A phenylalanine on a loop was the landmark of this site on the target, a hydrogenase maturation protease from Pseudomonadota. The starting binder, a nanobody, gathered its CDR1 and CDR2 around that ring and laid its CDR3 along nearby helices. All structures and binding effects described here were predicted by computer, and none was measured.

Target sequence: MSVVVFAVGNPSRGDDALGPLLMAGLEQQARPGVHLVSDFQLQIEHALDLEGHQLALFIDAGTGTPAPFDFREIGPAATRPVSSHALAPEAVLQVYADIQRRPPPAAFVLCVCGEDFRLGEGLSPAAERNLAAARGHLERCLEQADPACWRRYIDSLAASELST

Starting nanobody sequence: QVQLVESGGGLVQAGGSLRLSCAASERTFSTYVMGWFRQAPGKEREFVAAISRNGRSTDYADSVKGRFTISRDNNKNTISLQMNSLKPEDTAVYYCAADKLIYDGGKLTIEFHWGQGTQVTVSS

Co-folded model of the target and the binder:
């Protein structure tokens, strides 16, 4: 199954490097059937990058995100951008649907919990722990690039959070 | 280690323009996200602008959007900051910065490099 992975963030701005760092790891692995797209923020043109893929993953960082990360399925919608990013992933899916006149690929968000977005320095200590957890999840997802598997992972993560 | 050397700073009247340049010594310049930061007296260093490795994407602080333009030339290993409509509050030491995301031994880290800075003074 062909998958496109978007990672957004400005590595010069503290924990906003979380997406770019996960992308850098993927770039070193050269996984077959995985297409990689990165930017400081999502753009309308990223809808074009969805074409030809059956699965999409959006990697981002956020302060309102539960630690260590949030992993969820999304659909097309006109949504307001979050304060740190101009365009939400749901809006990119909606642009695709409007242009191509068909449903977008199955799509998921991996949003890593970040705390400090102000400085051009490395990650906060909490973000380093969150990065490690998110990386393990990302690698698991890409070993089994299938929407049914990813939906089961969402259920599994919910159960794990309750046990500890 | 990347060495970054800024130039183009100076004294300018409010409403004027300056162009800052930064030269990098590293042959792998195109692997870095490049940016500008500034520090005014008594203030913390703040983000000004960043440009992606291939130059196709930019990010700006709200205080400079529409007035400042970052660009890069990967063939010459340089970045520039065109500063227009300068205000006294733009007075600061401006630093060129480079960051590179590193995957080493299964660990993901950020490598940061800073220039020595160039003074920009905007007189009212």
């Amino acid at each position: 199954m062909s998958v496109v992975v978007f990672a957004v963030g400005n590595p010069s701005r503290g924990d906003d490097a979380l997406g770019p760092l996960l992308m850098a790891g993927l770039e070193q692995q050269a996984r077959p059937g995985v297409h990689l797209v990165s930017d400081f923020q999502l753009q309308i043109e990223h809808a074009l990058d969805l074409e030809g893929h059956q699965l999409a993953l959006f990697i981002d960082a956020g302060t309102g995100t539960p630690a260590p990360f949030d992993f969820r399925e999304i659909g097309p919608a006109a949504t307001r951008p979050v304060s740190s990013h101009a365009l939400a992933p749901e809006a990119v899916l909606q642009v695709y649907a409007d242009i191509q006149r068909r449903p977008p690929p199955a799509a998921f968000v991996l949003c890593v919990c970040g705390e400090d977005f102000r400085l051009g320095e490395g990650l906060s200590p909490a973000a380093e722990r969150n990065l490690a957890a998110a990386r393990g999840h990302l690698e698991r997802c890409l070993e089994q690039a299938d929407p049914a598997c990813w939906r089961r992972y969402i259920d599994s993560l919910a159960a794990s959070e309750l046990s500890t | 280690q990347v060495q970054l050397v800024e130039s183009g700073g100076g004294l300018v009247q409010a409403g004027g323009s300056l162009r800052l340049s930064c030269a990098a010594s590293e042959r792998t310049f195109s692997t870095y996200v490049m940016g500008w930061f500034r520090q005014a007296p008594g203030k913390e260093r703040e983000f000004v602008a960043a440009i992606s490795r291939n130059g196709r994407s930019t990010d700006y602080a709200d205080s400079v959007k529409g007035r400042f333009t970052i660009s890069r030339d990967n063939n010459k290993n340089t970045i520039s900051l065109q500063m227009n409509s300068l205000k006294p509050e733009d007075t600061a030491v401006y630093y060129c910065a480079a960051d590179k995301l590193i995957y080493d031994g299964g660990k993901l880290t950020i490598e940061f490099h800073w220039g020595q800075g160039t003074q920009v003074t905007v007189s009212s």

Residues are numbered sequentially along each chain, without an antibody numbering scheme. The landmark, target F40, was surrounded by binder V33, A50, S52, S57 and D59. In CDR3, binder L101, L108 and I110 converged on target L21, while Y103 and G106 reached target R135. Binder D99, F112 and the framework residues F37 and F47 covered the target loop from P11 to R13. Each variant was built on the working design, meaning the best nanobody up to that point.

The first variant combined S57R in CDR2 with Y103R in CDR3 and ranked far lower than the start. Binder S57 had hydrogen-bonded to target D39 and touched F40, while binder Y103 had rested against target G25, Q28 and R135, hydrogen-bonding to the last. The variant could not be placed reliably on the target. An arginine at 103 may have been repelled by target R135, but the mutations were not tested separately.

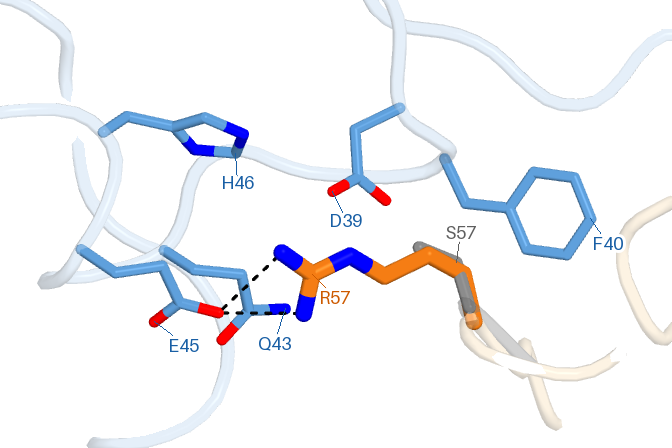
Binder S57R near target D39, F40 and Q43, with the old side chain in gray, the new one in orange and target residues in blue. Each close-up shows one of several predicted models, with close polar atoms joined by dashes; the text counts only contacts that most of the models share.

L101V, in CDR3, was expected to hurt. The leucine had spanned target P20, L21 and A24, whereas valine no longer reached P20. The backbone hydrogen bond from binder G106 to target R135 also disappeared, and a new salt bridge from binder K107 to target E128 apparently did not compensate. Valine branches close to the backbone, which may have shifted the loop.

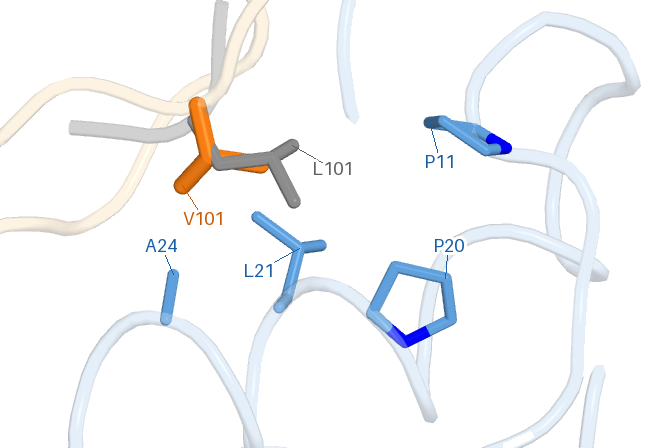
Binder L101V beside target P11, P20, L21 and A24.

For A50Y in CDR2 together with L101T, the predicted effect was strongly negative. No dependable arrangement of the complex emerged. Binder A50 had sat directly against target F40, where a tyrosine might not fit, and threonine put a polar, branched side chain where leucine had met the nonpolar target residues P20, L21 and A24. Either could have been responsible.

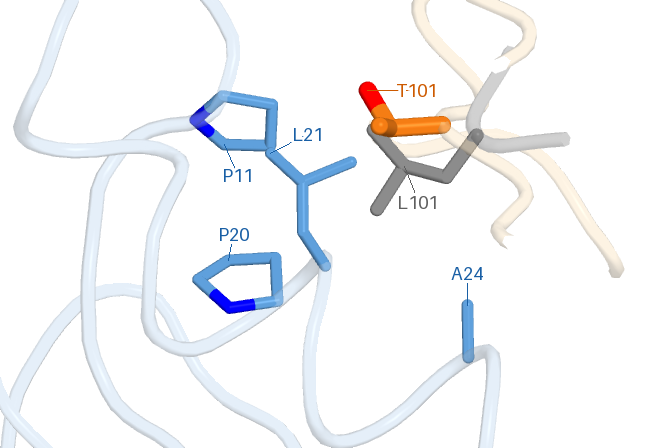
Binder L101T with target P11, P20, L21 and A24.

Pairing A50L with the CDR3 mutation F112Y gave a variant far inferior by the score. Binder F112 had lain against target S12, G120 and E121, and the added hydroxyl may have lacked room there. Equally, leucine at binder position 50 may have crowded target F40. The modelled complex was too uncertain to distinguish these possibilities, and the starting sequence remained the working design.

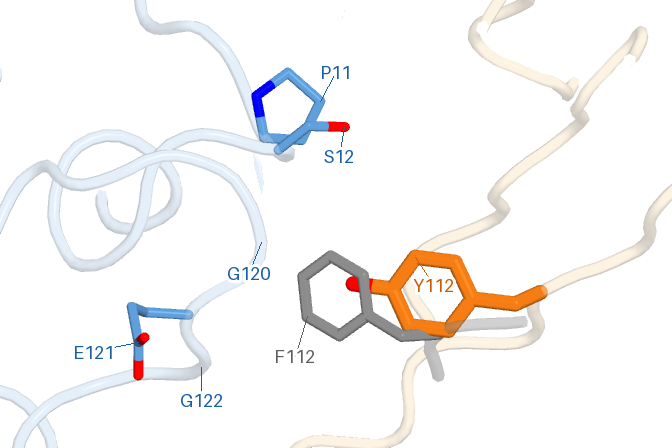
Binder F112Y among target S12, G120 and E121.

Y103D and I110V, both in CDR3, together ranked higher and were carried into the working design. Aspartate gave up the tyrosine's contact with target G25 but stayed against Q28 and formed a salt bridge with R135, where there had been a hydrogen bond. Valine kept target L21 and let go of A17, and binder L108 gained contact with target R135. Pairing an acid with the arginine was a plausible source of the gain, although no variant isolated it from I110V.

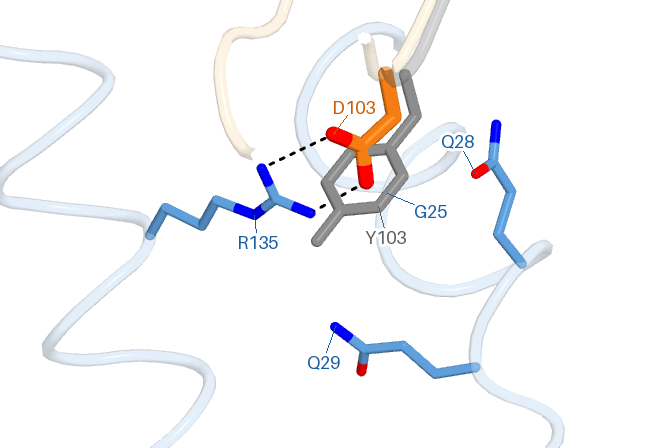
Binder Y103D facing target G25, Q28 and R135.

V110Y was expected to hurt badly. The valine had been in contact with target L21, and with tyrosine in its place the nanobody had no reliable position on the target. Since both isoleucine and valine had been accommodated here, the space probably suited a compact aliphatic group and was too tight for a phenol ring.

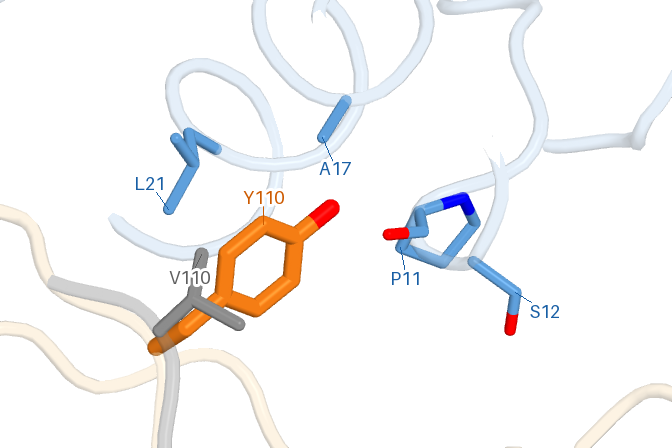
Binder V110Y near target P11, S12, A17 and L21.

With L101Y, the design ranked lower. The leucine in the working design touched target P20 and L21, and tyrosine kept both while extending to P11 and A24. Elsewhere, binder K65 lost contact with target H85. The broader local packing did not explain the decline, though the ring may have been awkward to accommodate.

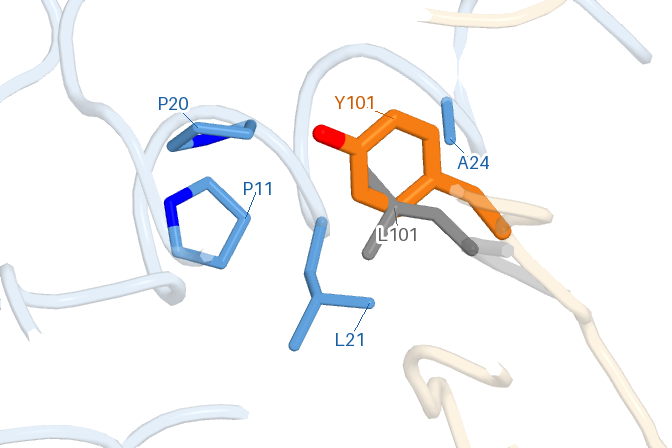
Binder L101Y against target P11, P20, L21 and A24.

The predicted effect of D99I, early in CDR3, was strongly positive, and it joined the working design. Aspartate had touched target P11 and hydrogen-bonded to both the backbone and side chain of S12. Isoleucine gave up those bonds and simply nestled against both residues, while binder F112 regained contact with target S12. Burying a carboxylate strips it of water, and its hydrogen bonds may not have repaid that cost. A hydrocarbon side chain could cover the same patch without the penalty.

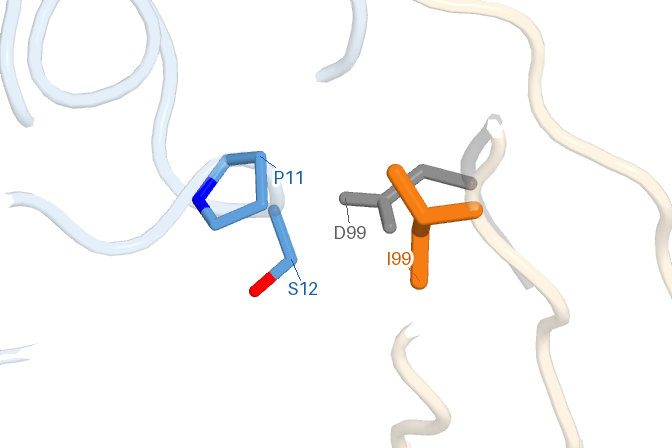
Binder D99I next to target P11 and S12.

R53W, in CDR2, left the ranking essentially unchanged and was not kept. The arginine's salt bridge with target E27 gave way to tryptophan packing against target S38. The interactions may have been of similar value, or neither mattered much, as is often true of salt bridges open to solvent.

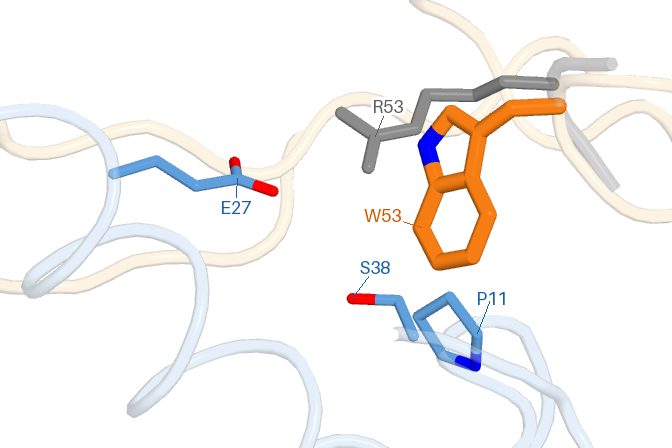
Binder R53W with target P11, E27 and S38.

T58S, also in CDR2, was neutral by the score, so threonine stayed. Either side chain only grazed target F40 and Q41, which probably left the methyl group little to contribute. Contacts from binder F37 to target L119 and from binder S57 to target F40 dropped away without evident cost.

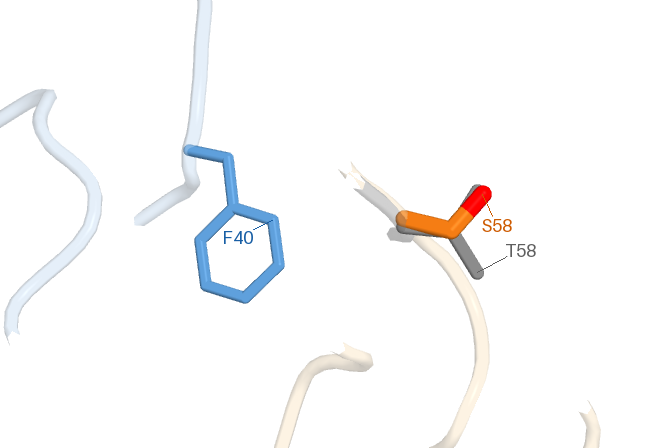
Binder T58S beside target F40.

L101A was superior by the score and became part of the working design. Alanine retained target P20 and L21 and lost only the leucine's contact with P11. Around it, binder D103 gained target G25, binder F37 moved from target L119 to G120, and binder D59 came close to the like-charged target D16. Size alone could not explain the result, since valine had ranked below leucine. A small, unbranched residue may have let the loop settle against the helix, although alanine was also the only replacement tested with binder I99 present.

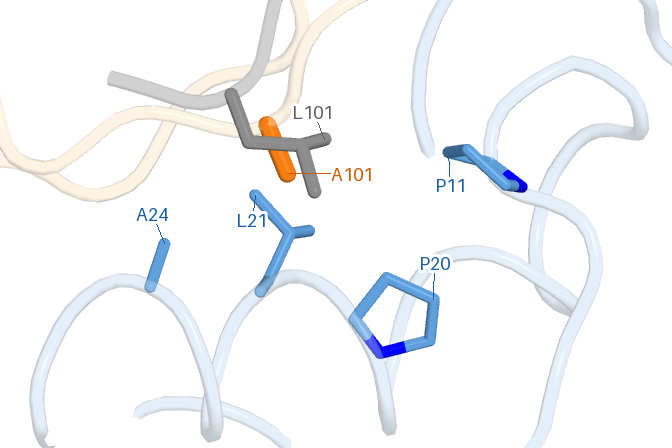
Binder L101A facing target P11, P20, L21 and A24.

The CDR2 mutation D59S ranked far lower. Binder D59 had hydrogen-bonded to target N10, formed a salt bridge with R13 and leaned on F40. Serine would have relieved any repulsion from target D16, yet the variant yielded no trustworthy complex. A short, neutral side chain presumably could not sustain that polar network.

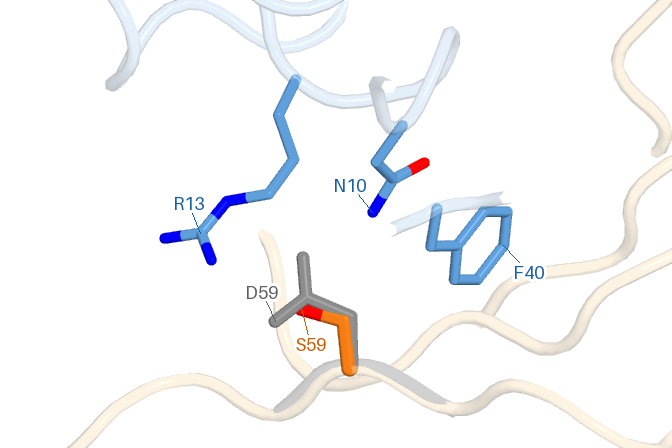
Binder D59S, laid onto the earlier design's pose, with target N10, R13 and F40.

D59N had a large negative predicted effect. Asparagine, nearly the same shape as aspartate, still touched target F40, but it made only a hydrogen bond to R13 and lost the one to N10. A new hydrogen bond from binder S57 to target Q43 did not rescue it. Taken with the serine result, this suggested that the negative charge itself mattered, even with target D16 nearby.

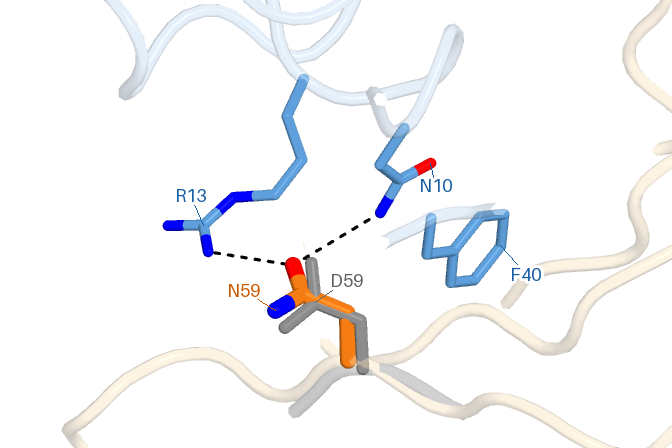
Binder D59N among target N10, R13 and F40.

L108I, in CDR3, proved inferior by the score. Leucine had bridged target L21, L131 and R135, whereas its isomer touched only R135. Binder G106 lost its backbone hydrogen bond to that arginine, and binder D103 traded target Q28 for A24. Moving the branch toward the backbone seemed to pull the side chain off the target's leucines and disturb the neighboring loop.

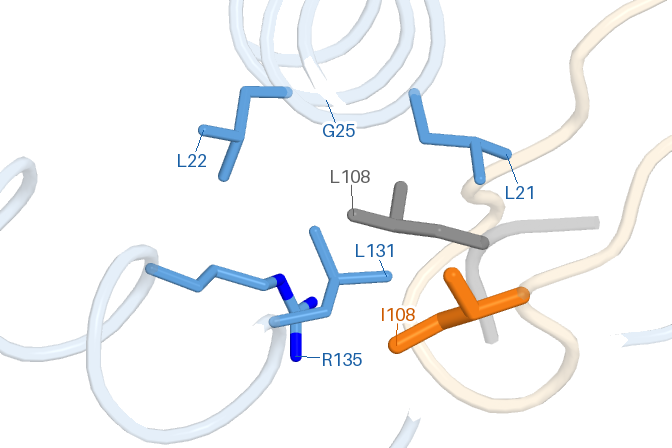
Binder L108I near target L21, L131 and R135.

Together, L108V and F112P were expected to hurt considerably. Valine held target L21 and L131 and picked up L123, but lost R135. Proline touched target L119 and G120, abandoning the phenylalanine's contacts with S12 and E121. Other contacts rearranged too, with binder D103 leaving target Q28. Proline both removed an aromatic surface and restricted the backbone, but its share of the decline could not be separated from that of valine.

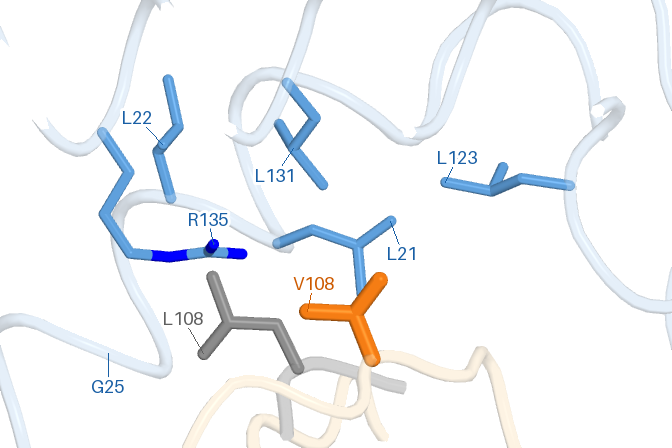
Binder L108V with target L21, L123, L131 and R135.

A variant carrying S52R in CDR2 and V110S in CDR3 ranked far lower. Arginine kept the serine's contact with target F40, lay along S38 and D39, and added a hydrogen bond to the S38 backbone and a salt bridge with D39. Binder S110 hydrogen-bonded to the backbone of target P11 but lost the valine's packing against P11 and L21. Binder V33 also left target P11, and binder S57 left target F40. The lost nonpolar packing may have outweighed the new polar bonds, though neither mutation could be blamed alone.

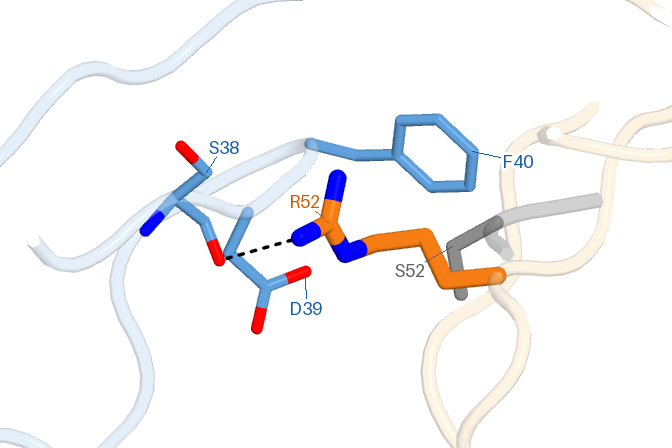
Binder S52R beside target S38, D39 and F40.

The best design overall carried D99I, L101A, Y103D and I110V, all in CDR3. It ranked far higher than the start, and its interface was predicted with confidence.

Final nanobody sequence: QVQLVESGGGLVQAGGSLRLSCAASERTFSTYVMGWFRQAPGKEREFVAAISRNGRSTDYADSVKGRFTISRDNNKNTISLQMNSLKPEDTAVYYCAAIKAIDDGGKLTVEFHWGQGTQVTVSS

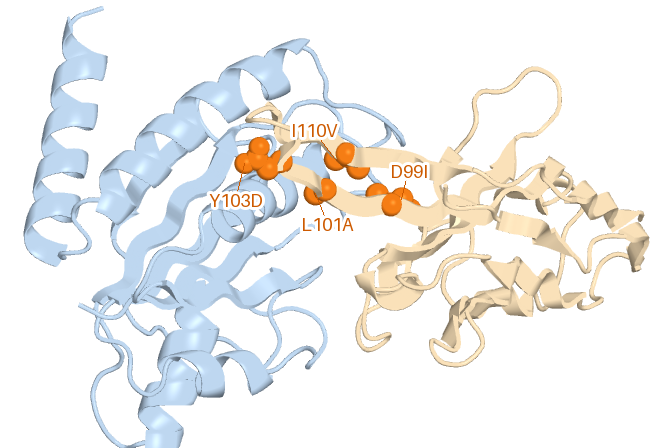
The whole final complex, with the target in pale blue, the binder in pale orange and the side chains that differ from the start as orange spheres.

Against this target, the predictions favored a closely fitted nonpolar surface over target P11, P20 and L21. On the binder, that meant isoleucine rather than aspartate at 99, alanine at 101, a compact aliphatic residue such as valine at 110, and leucine at 108 to link target L21 with L131 and R135. They favored acids where a target arginine could pair with them, most clearly binder D59 with target R13 and, less certainly, binder D103 with target R135. The best design also kept small residues at binder positions 50, 52 and 57 around target F40, and phenylalanine at 112, although these were changed only in double mutants. Binder positions 53 and 58 were indifferent to the replacements tried.

The predictions disfavored neutralizing binder D59, placing tyrosine at 101 or 110, and branching near the backbone at 101 or 108. Variants with bulkier side chains around target F40 also fared poorly. Added contacts were no guarantee of better predicted binding, which appeared to depend more on each side chain suiting the shape and charge of its own patch.